Researcher: The target is a precorrin-2 dehydrogenase/sirohydrochlorin ferrochelatase family protein from Thiomicrorhabdus chilensis.

Target sequence: MEHLPILVNLKGKHCLVVGGGEEAANKADLLIRAGAILTVIAPHMSEAMRKHLSAGHIVWDIEQFSAEAMSHVPRPCFVVSVAENASINRAVARYCQQHHILVSLLGEREQSNFLFFNED

Starting minibinder: GEEEEEEEEEEEEEEGEEELQKALSIFAKMQEMLAKNPNSFEEVRKILKKDKKLFSRLIDNFSKLGLLMIFIFPKISQ

Folding the sequences together gives this model.
């Protein structure tokens, strides 16, 4: 069995989203609705993501992702990366592999540990 | 008004429990299909992509309990 559908309890759990665009906001919405405590690392945010910030649902870490940035982010149980830059996605994947954190990288299914059901 | 909102909340709560039981049943069936035949993975995804209303209802019901639906698979070193 290579793929397992699971229900994961995220209420009160820390999650990280890397990226601030529209797709990042869509993934953030799913995590927020499940009750996750969400940090977003991104230098800029779309209007959709800023709505999450204004509603008090996310903590915004205003910077580009790096391994160093993770020193002040609570250890996430899940990381979702929707960065526009492939080198950022690679850095996220490397960090998560080194630290045994489950990661979903948009557009990089082969390097991801989990997929959202609504992803192609 | 206010009384109508209260009544709707009680009805939604009752319907929510019924909907949650349906969502759990559907999820359990997906798990069973994949346990019996891992090749069902793409078929399960096709079903959920085709029936977007079903997919949204599953998400809504599980989110109320703090649950996220995902596909997980090990990324053990190749």
């Amino acid at each position: 069995m290579e793929h397992l559908p699971i229900l994961v309890n995220l209420k009160g759990k820390h999650c990280l989203v890397v990226g601030g665009g529209e797709e990042a906001a869509n993934k953030a919405d799913l995590l927020i609705r499940a009750g996750a405590i969400l940090t977003v690392i991104a230098p800029h945010m779309s209007e959709a993501m800023r709505k999450h910030l204004s509603a008090g649902h996310i903590v915004w870490d205003i910077e580009q992702f790096s391994a160093e940035a993770m020193s002040h982010v609570p250890r996430p149980c899940f990381v979702v990366s929707v960065a526009e830059n492939a080198s950022i996605n690679r850095a996220v994947a490397r960090y998560c592999q080194q630290h045994h954190i489950l990661v979903s990288l948009l557009g990089e299914r082969e390097q991801s540990n989990f997929l959202f059901f609504n992803e192609d | 008004g206010e009384e109508e909102e209260e009544e709707e909340e009680e009805e939604e709560e009752e319907e929510g429990e019924e909907e949650l039981q349906k969502a759990l049943s559907i999820f359990a069936k997906m798990q069973e299909m994949l346990a019996k035949n891992p090749n069902s993975f793409e078929e399960v995804r096709k079903i959920l992509k085709k029936d977007k209303k079903l997919f949204s209802r599953l998400i809504d019901n599980f989110s109320k309990l703090g649950l996220l639906m995902i596909f997980i698979f090990p990324k053990i070193s190749q």

Modeller: All structures and binding outcomes here are computed, not measured.

Researcher: Is the binder's L67R mutant a weaker or stronger partner for the target?

Modeller: Weaker, by prediction, so the starting design remains the reference. Leucine on the binder's strand lies against target L7 and N9. Arginine keeps both and adds target V8, but its charge may suit this partly nonpolar spot poorly.

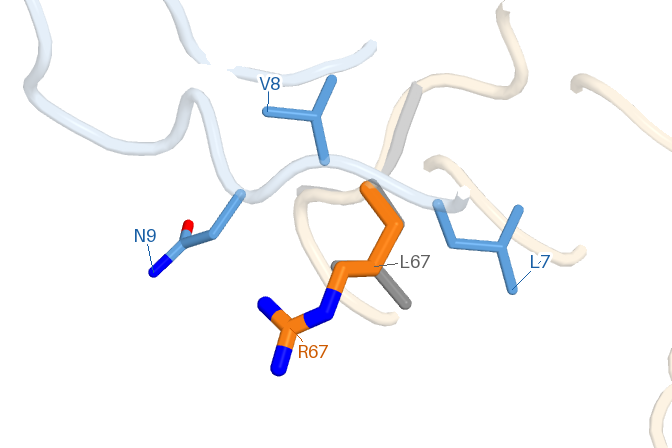
L67R beside target L7, V8 and N9, with the old side chain gray, the new one orange and target residues blue. Here and below, any dashes link polar atoms that lie close in one sampled model; only those that persist from model to model count as bonds in the text.

Researcher: Is S56E with P74V harmful or helpful to the complex?

Modeller: Helpful, as modelled, and this becomes the reference. Binder S56, in helix 3, has no steady partner, whereas glutamate forms a salt bridge with target R33. Binder P74 only grazes target E2; valine, which has the backbone NH that proline lacks, hydrogen-bonds to E2's backbone and meets target L4. Either mutation could be responsible.

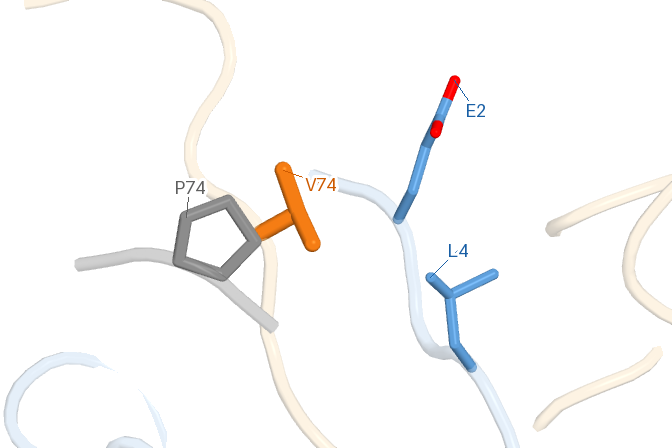
P74V beside target E2 and L4.

Researcher: Is L67Y bad news for binding?

Modeller: No, the prediction is neutral, and leucine stays. Tyrosine reaches target L7, V8 and N9 just as arginine does, suggesting that arginine's problem is charge rather than size.

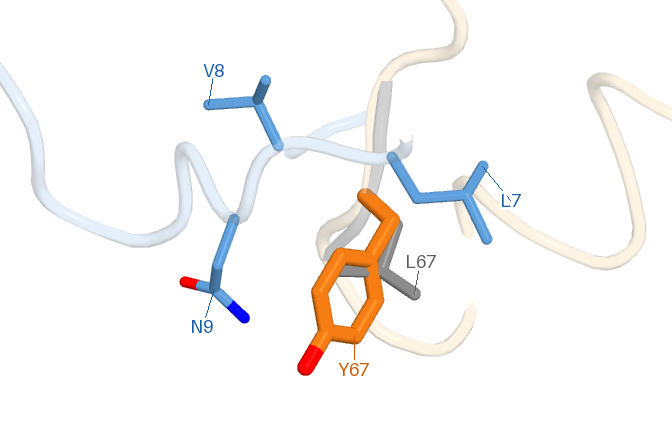
L67Y beside target L7, V8 and N9.

Researcher: Is the Q31L, F41H, R45Q mutant predicted to bind more strongly?

Modeller: No, it is predicted to bind more weakly, and is dropped. Binder L31 loses glutamine's hydrogen bond to the backbone of target P5. Binder H41 keeps target H3 but loses L115. Binder Q45 trades arginine's bonds to target E119 and D120 for contacts with F116 and F117. No single loss can be blamed.

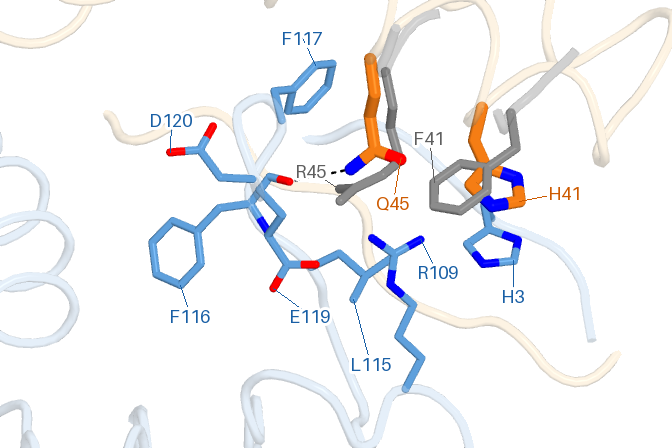
R45Q and F41H among target H3, L115, F116, F117, E119 and D120.

Researcher: Give me a call on F41W with R45M: keep, cut, or indifferent?

Modeller: Indifferent; computed binding is flat, and the reference stands. Tryptophan retains target H3 and L115, adding a hydrogen bond to H3 and contact with R109. Methionine removes a positive charge near target R109 but gives up the salt bridge to D120. Gains and losses may cancel.

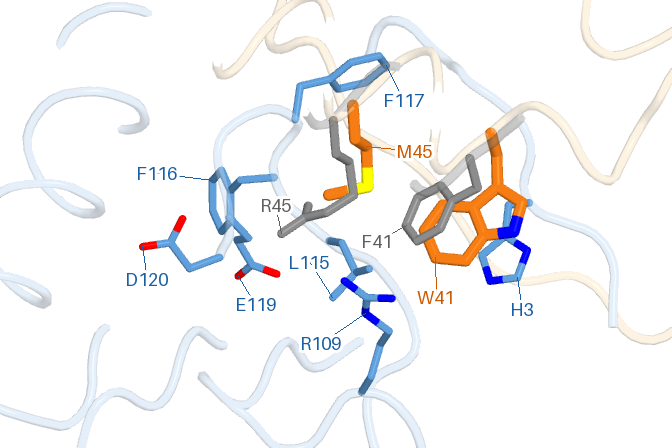
R45M and F41W among target H3, R109, L115, E119 and D120.

Researcher: What consequence does R45M alone have for binding?

Modeller: None is predicted, so it isn't adopted here. This helix 2 position exchanges arginine's polar bonds for packing against target F117 and E119. Relief from repulsion by target R109 plausibly offsets the lost bonds.

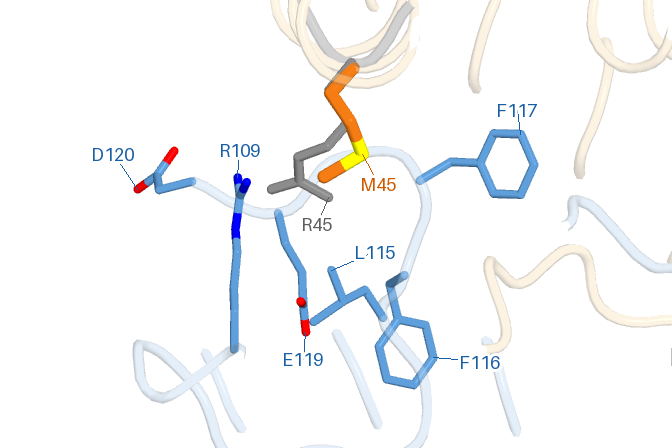
R45M beside target R109, F117, E119 and D120.

Researcher: Does L34V make a weaker or stronger partner?

Modeller: Stronger, the prediction says, making this the reference. Both side chains touch target P5 from helix 1. With valine, binder F27 and V44 gain contact with target F117, while binder F41 loses target L115. The smaller residue may let the helices settle differently.

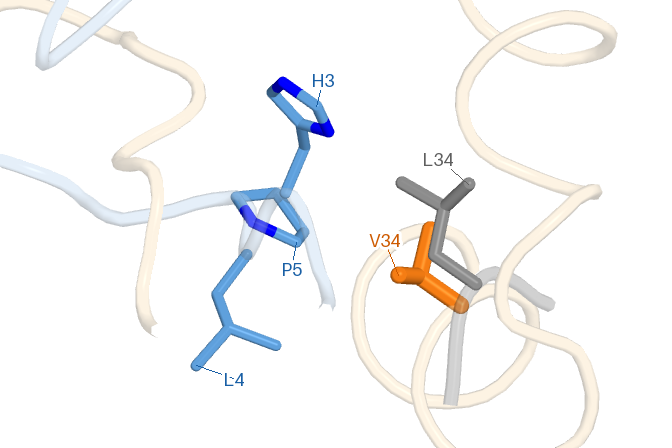
L34V beside target H3, L4 and P5.

Researcher: Does I72L harm or help the complex?

Modeller: It is predicted to help, and is carried forward. This strand residue keeps its backbone hydrogen bond to target L4 and its contact with I6, but stops packing against L4. Neighbouring binder F73 gains target F114. These contacts don't clearly explain the improvement.

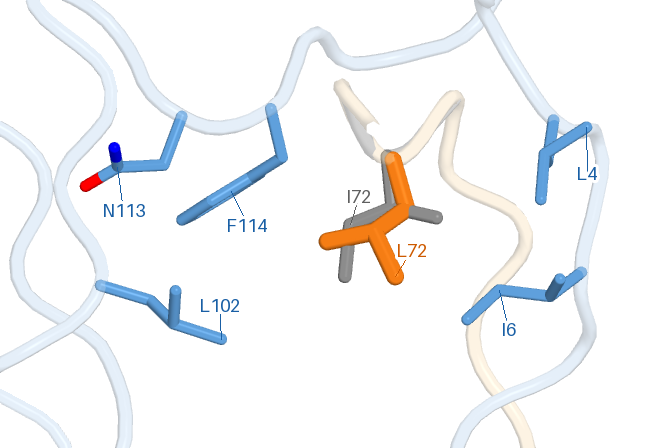
I72L beside target L4, I6 and F114.

Researcher: Are K49L, S63P and I70P together bad news?

Modeller: Yes, predicted binding suffers greatly, and the mutant is discarded. It cannot be placed reliably on the target, so its contacts are unknown. In the reference, binder K49 pairs with target D120 and binder S63 touches target R33. Binder I70 hydrogen-bonds to target I6 and nestles among I6, V8, F78 and F114. Prolines could disrupt both helix 3 and the strand pairing, though the three effects aren't separated.

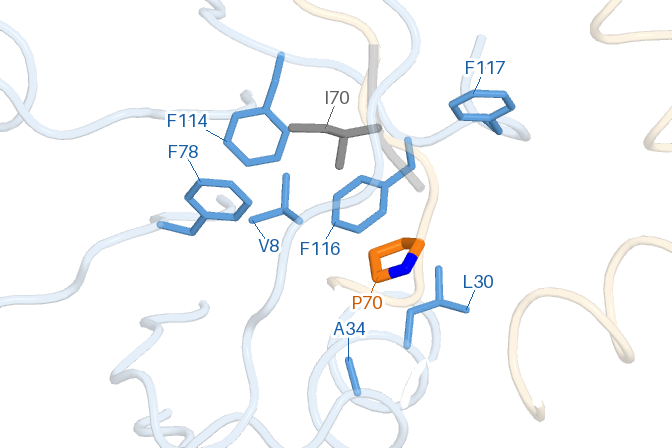
I70P, laid onto the reference pose, near target V8, F78 and F114.

Researcher: Is S63A predicted to bind more strongly?

Modeller: No, predicted binding is comparable, and serine stays. Alanine also rests against target R33, so the hydroxyl seems dispensable.

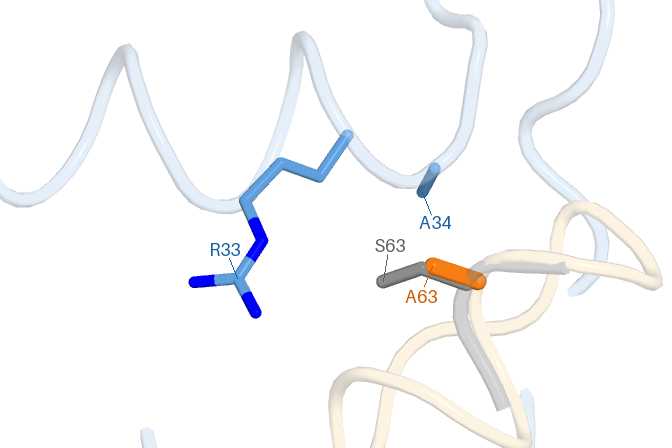
S63A beside target R33 and A34.

Researcher: Keep, cut, or indifferent on F62W?

Modeller: Cut; modelled binding worsens. Either ring meets target L7 from helix 3, but with tryptophan, binder F27, M30 and V44 all lose target F117, although binder F55 gains it. The bulkier ring probably disturbs the packing around F117.

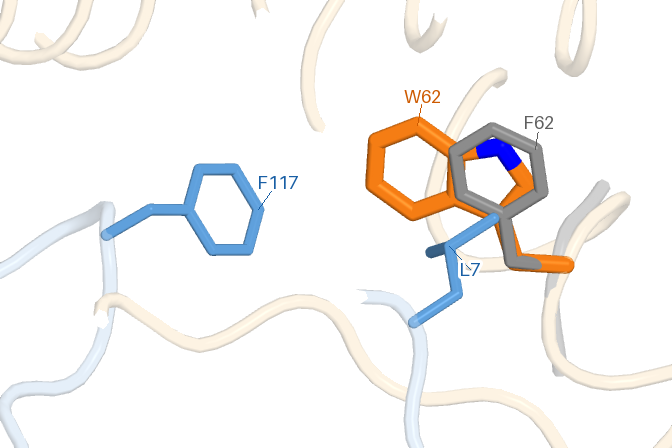
F62W beside target L7 and F117.

Researcher: What does I76P do to binding?

Modeller: Essentially nothing, by prediction, so the reference holds. Isoleucine leans on target E2, while proline only brushes M1 and E2. This loop position beyond the binder's strand seems to contribute little.

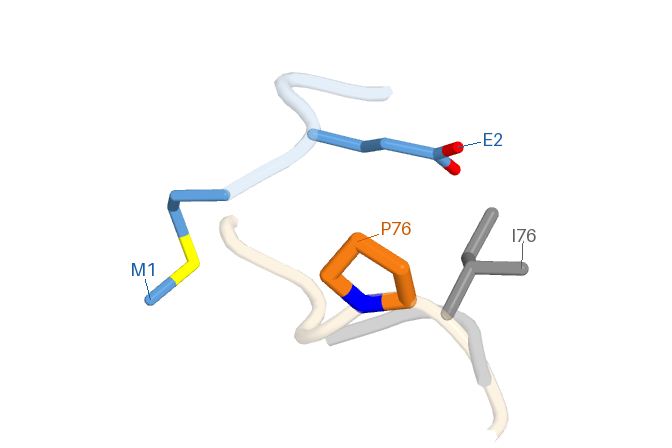
I76P beside target M1 and E2.

Researcher: Is the R45M, N61A, F73A mutant a weaker or stronger partner?

Modeller: Stronger, as computed, and all three enter the reference. Methionine touches target E119 and removes the charge near R109. Binder position 61 has no steady target contact either way. Binder A73 keeps the backbone hydrogen bond to target N113 but sheds the ring's contacts with H3, R109, S112, F114 and L115. Those losses don't explain a gain, and R45M alone is neutral in an earlier reference, so the credit stays with the combination.

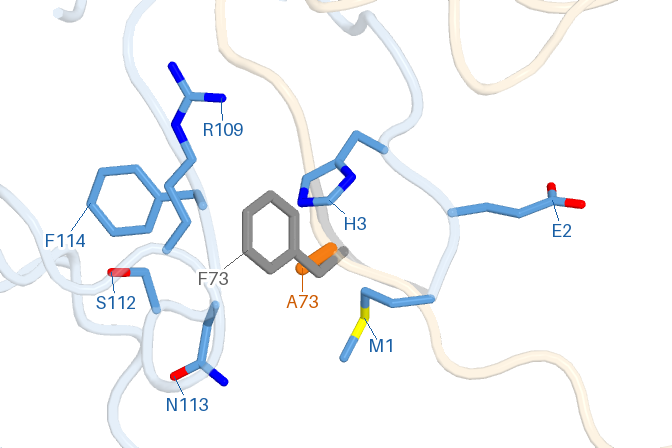
F73A among target M1, H3, R109, S112, N113 and F114.

Researcher: Is L48F with E56N harmful or helpful?

Modeller: Neither; the prediction is roughly neutral, and both are left out. Phenylalanine in helix 2 touches target F117 as leucine does, and binder F55 joins it there. Asparagine loses the salt bridge to target R33. Either the extra packing compensates or that bridge matters little.

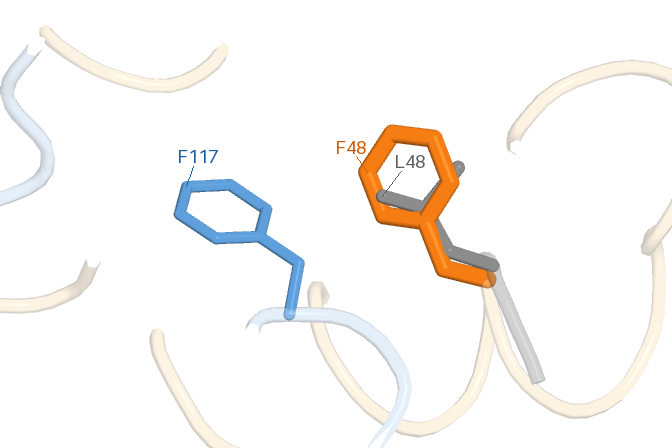
L48F beside target F117.

Researcher: Is K49Y with L67H bad news?

Modeller: No, expected binding is about the same, and the reference is unchanged. Tyrosine replaces the salt bridge to target D120 with packing against N118 and D120. Histidine keeps target N9 and swaps L7 for V8. Being mostly uncharged, it fits the idea that binder position 67 dislikes a positive charge.

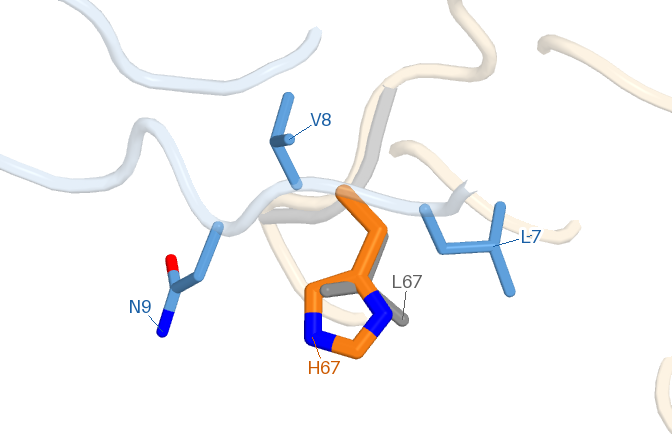
L67H beside target L7, V8 and N9.

Researcher: Is the F27L, F55A, D60S mutant predicted to bind more strongly?

Modeller: No, the prediction is weaker binding, so it is set aside. Binder L27 loses target I6 and F117, and binder A55 loses target L30 and N118. Binder S60 offers target R33 a hydrogen bond in place of a salt bridge. Binder M30 and V44 also leave target F117, though binder I59 reaches it. Thinner hydrophobic packing and the lost charge pair may both contribute.

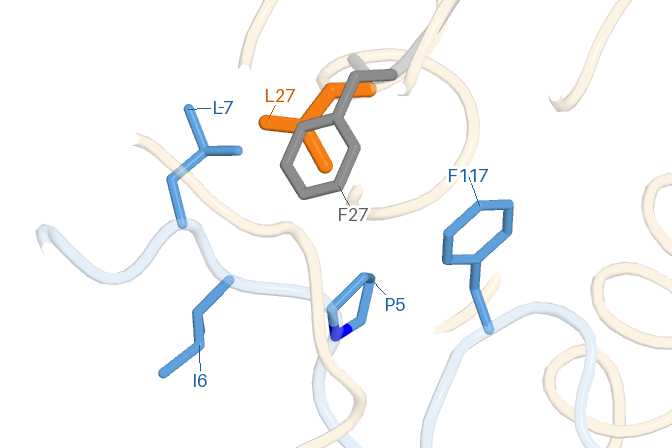
F27L beside target P5, I6, L7 and F117.

Researcher: Which design is best overall?

Modeller: The one carrying L34V, R45M, S56E, N61A, I72L, F73A and P74V, which is predicted to bind far better than the start.

Final sequence: GEEEEEEEEEEEEEEGEEELQKALSIFAKMQEMVAKNPNSFEEVMKILKKDKKLFERLIDAFSKLGLLMIFLAVKISQ

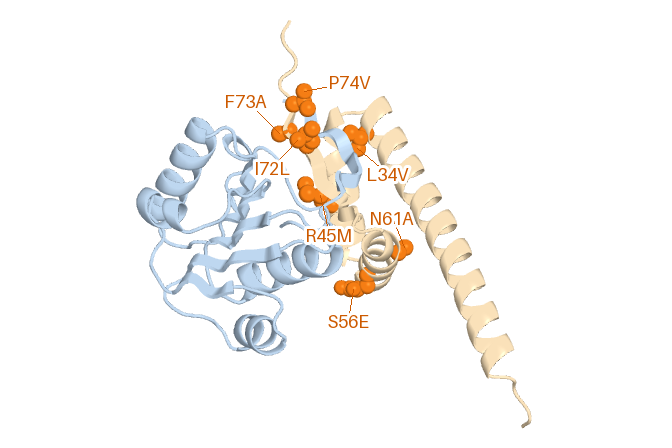
The final complex, with the target pale blue, the binder pale orange and side chains that differ from the start as orange spheres.

Researcher: What does this target want from a binder?

Modeller: The predictions favor a strand whose backbone pairs along both edges. Binder L68, I70, L72 and V74 bond to target V8, I6, L4 and E2, while binder F71 and A73 bond to target L115 and N113. Hydrophobic side chains suit this strand, with leucine preferred over isoleucine at 72 and no ring needed at 73.

On the binder's helices, they favor a compact valine at 34 against target P5, phenylalanine at 62 against target L7, and nonpolar residues at 27, 30, 44 and 48 around target F117. Acidic residues at binder 56 and 60 complement target R33, though neither is tested alone.

They disfavor arginine at binder 67 and tryptophan at 62. Less certainly, since these mutations come in groups, they argue against proline at 63 or 70, shrinking F27 and F55, and giving up the contacts of binder Q31 and F41.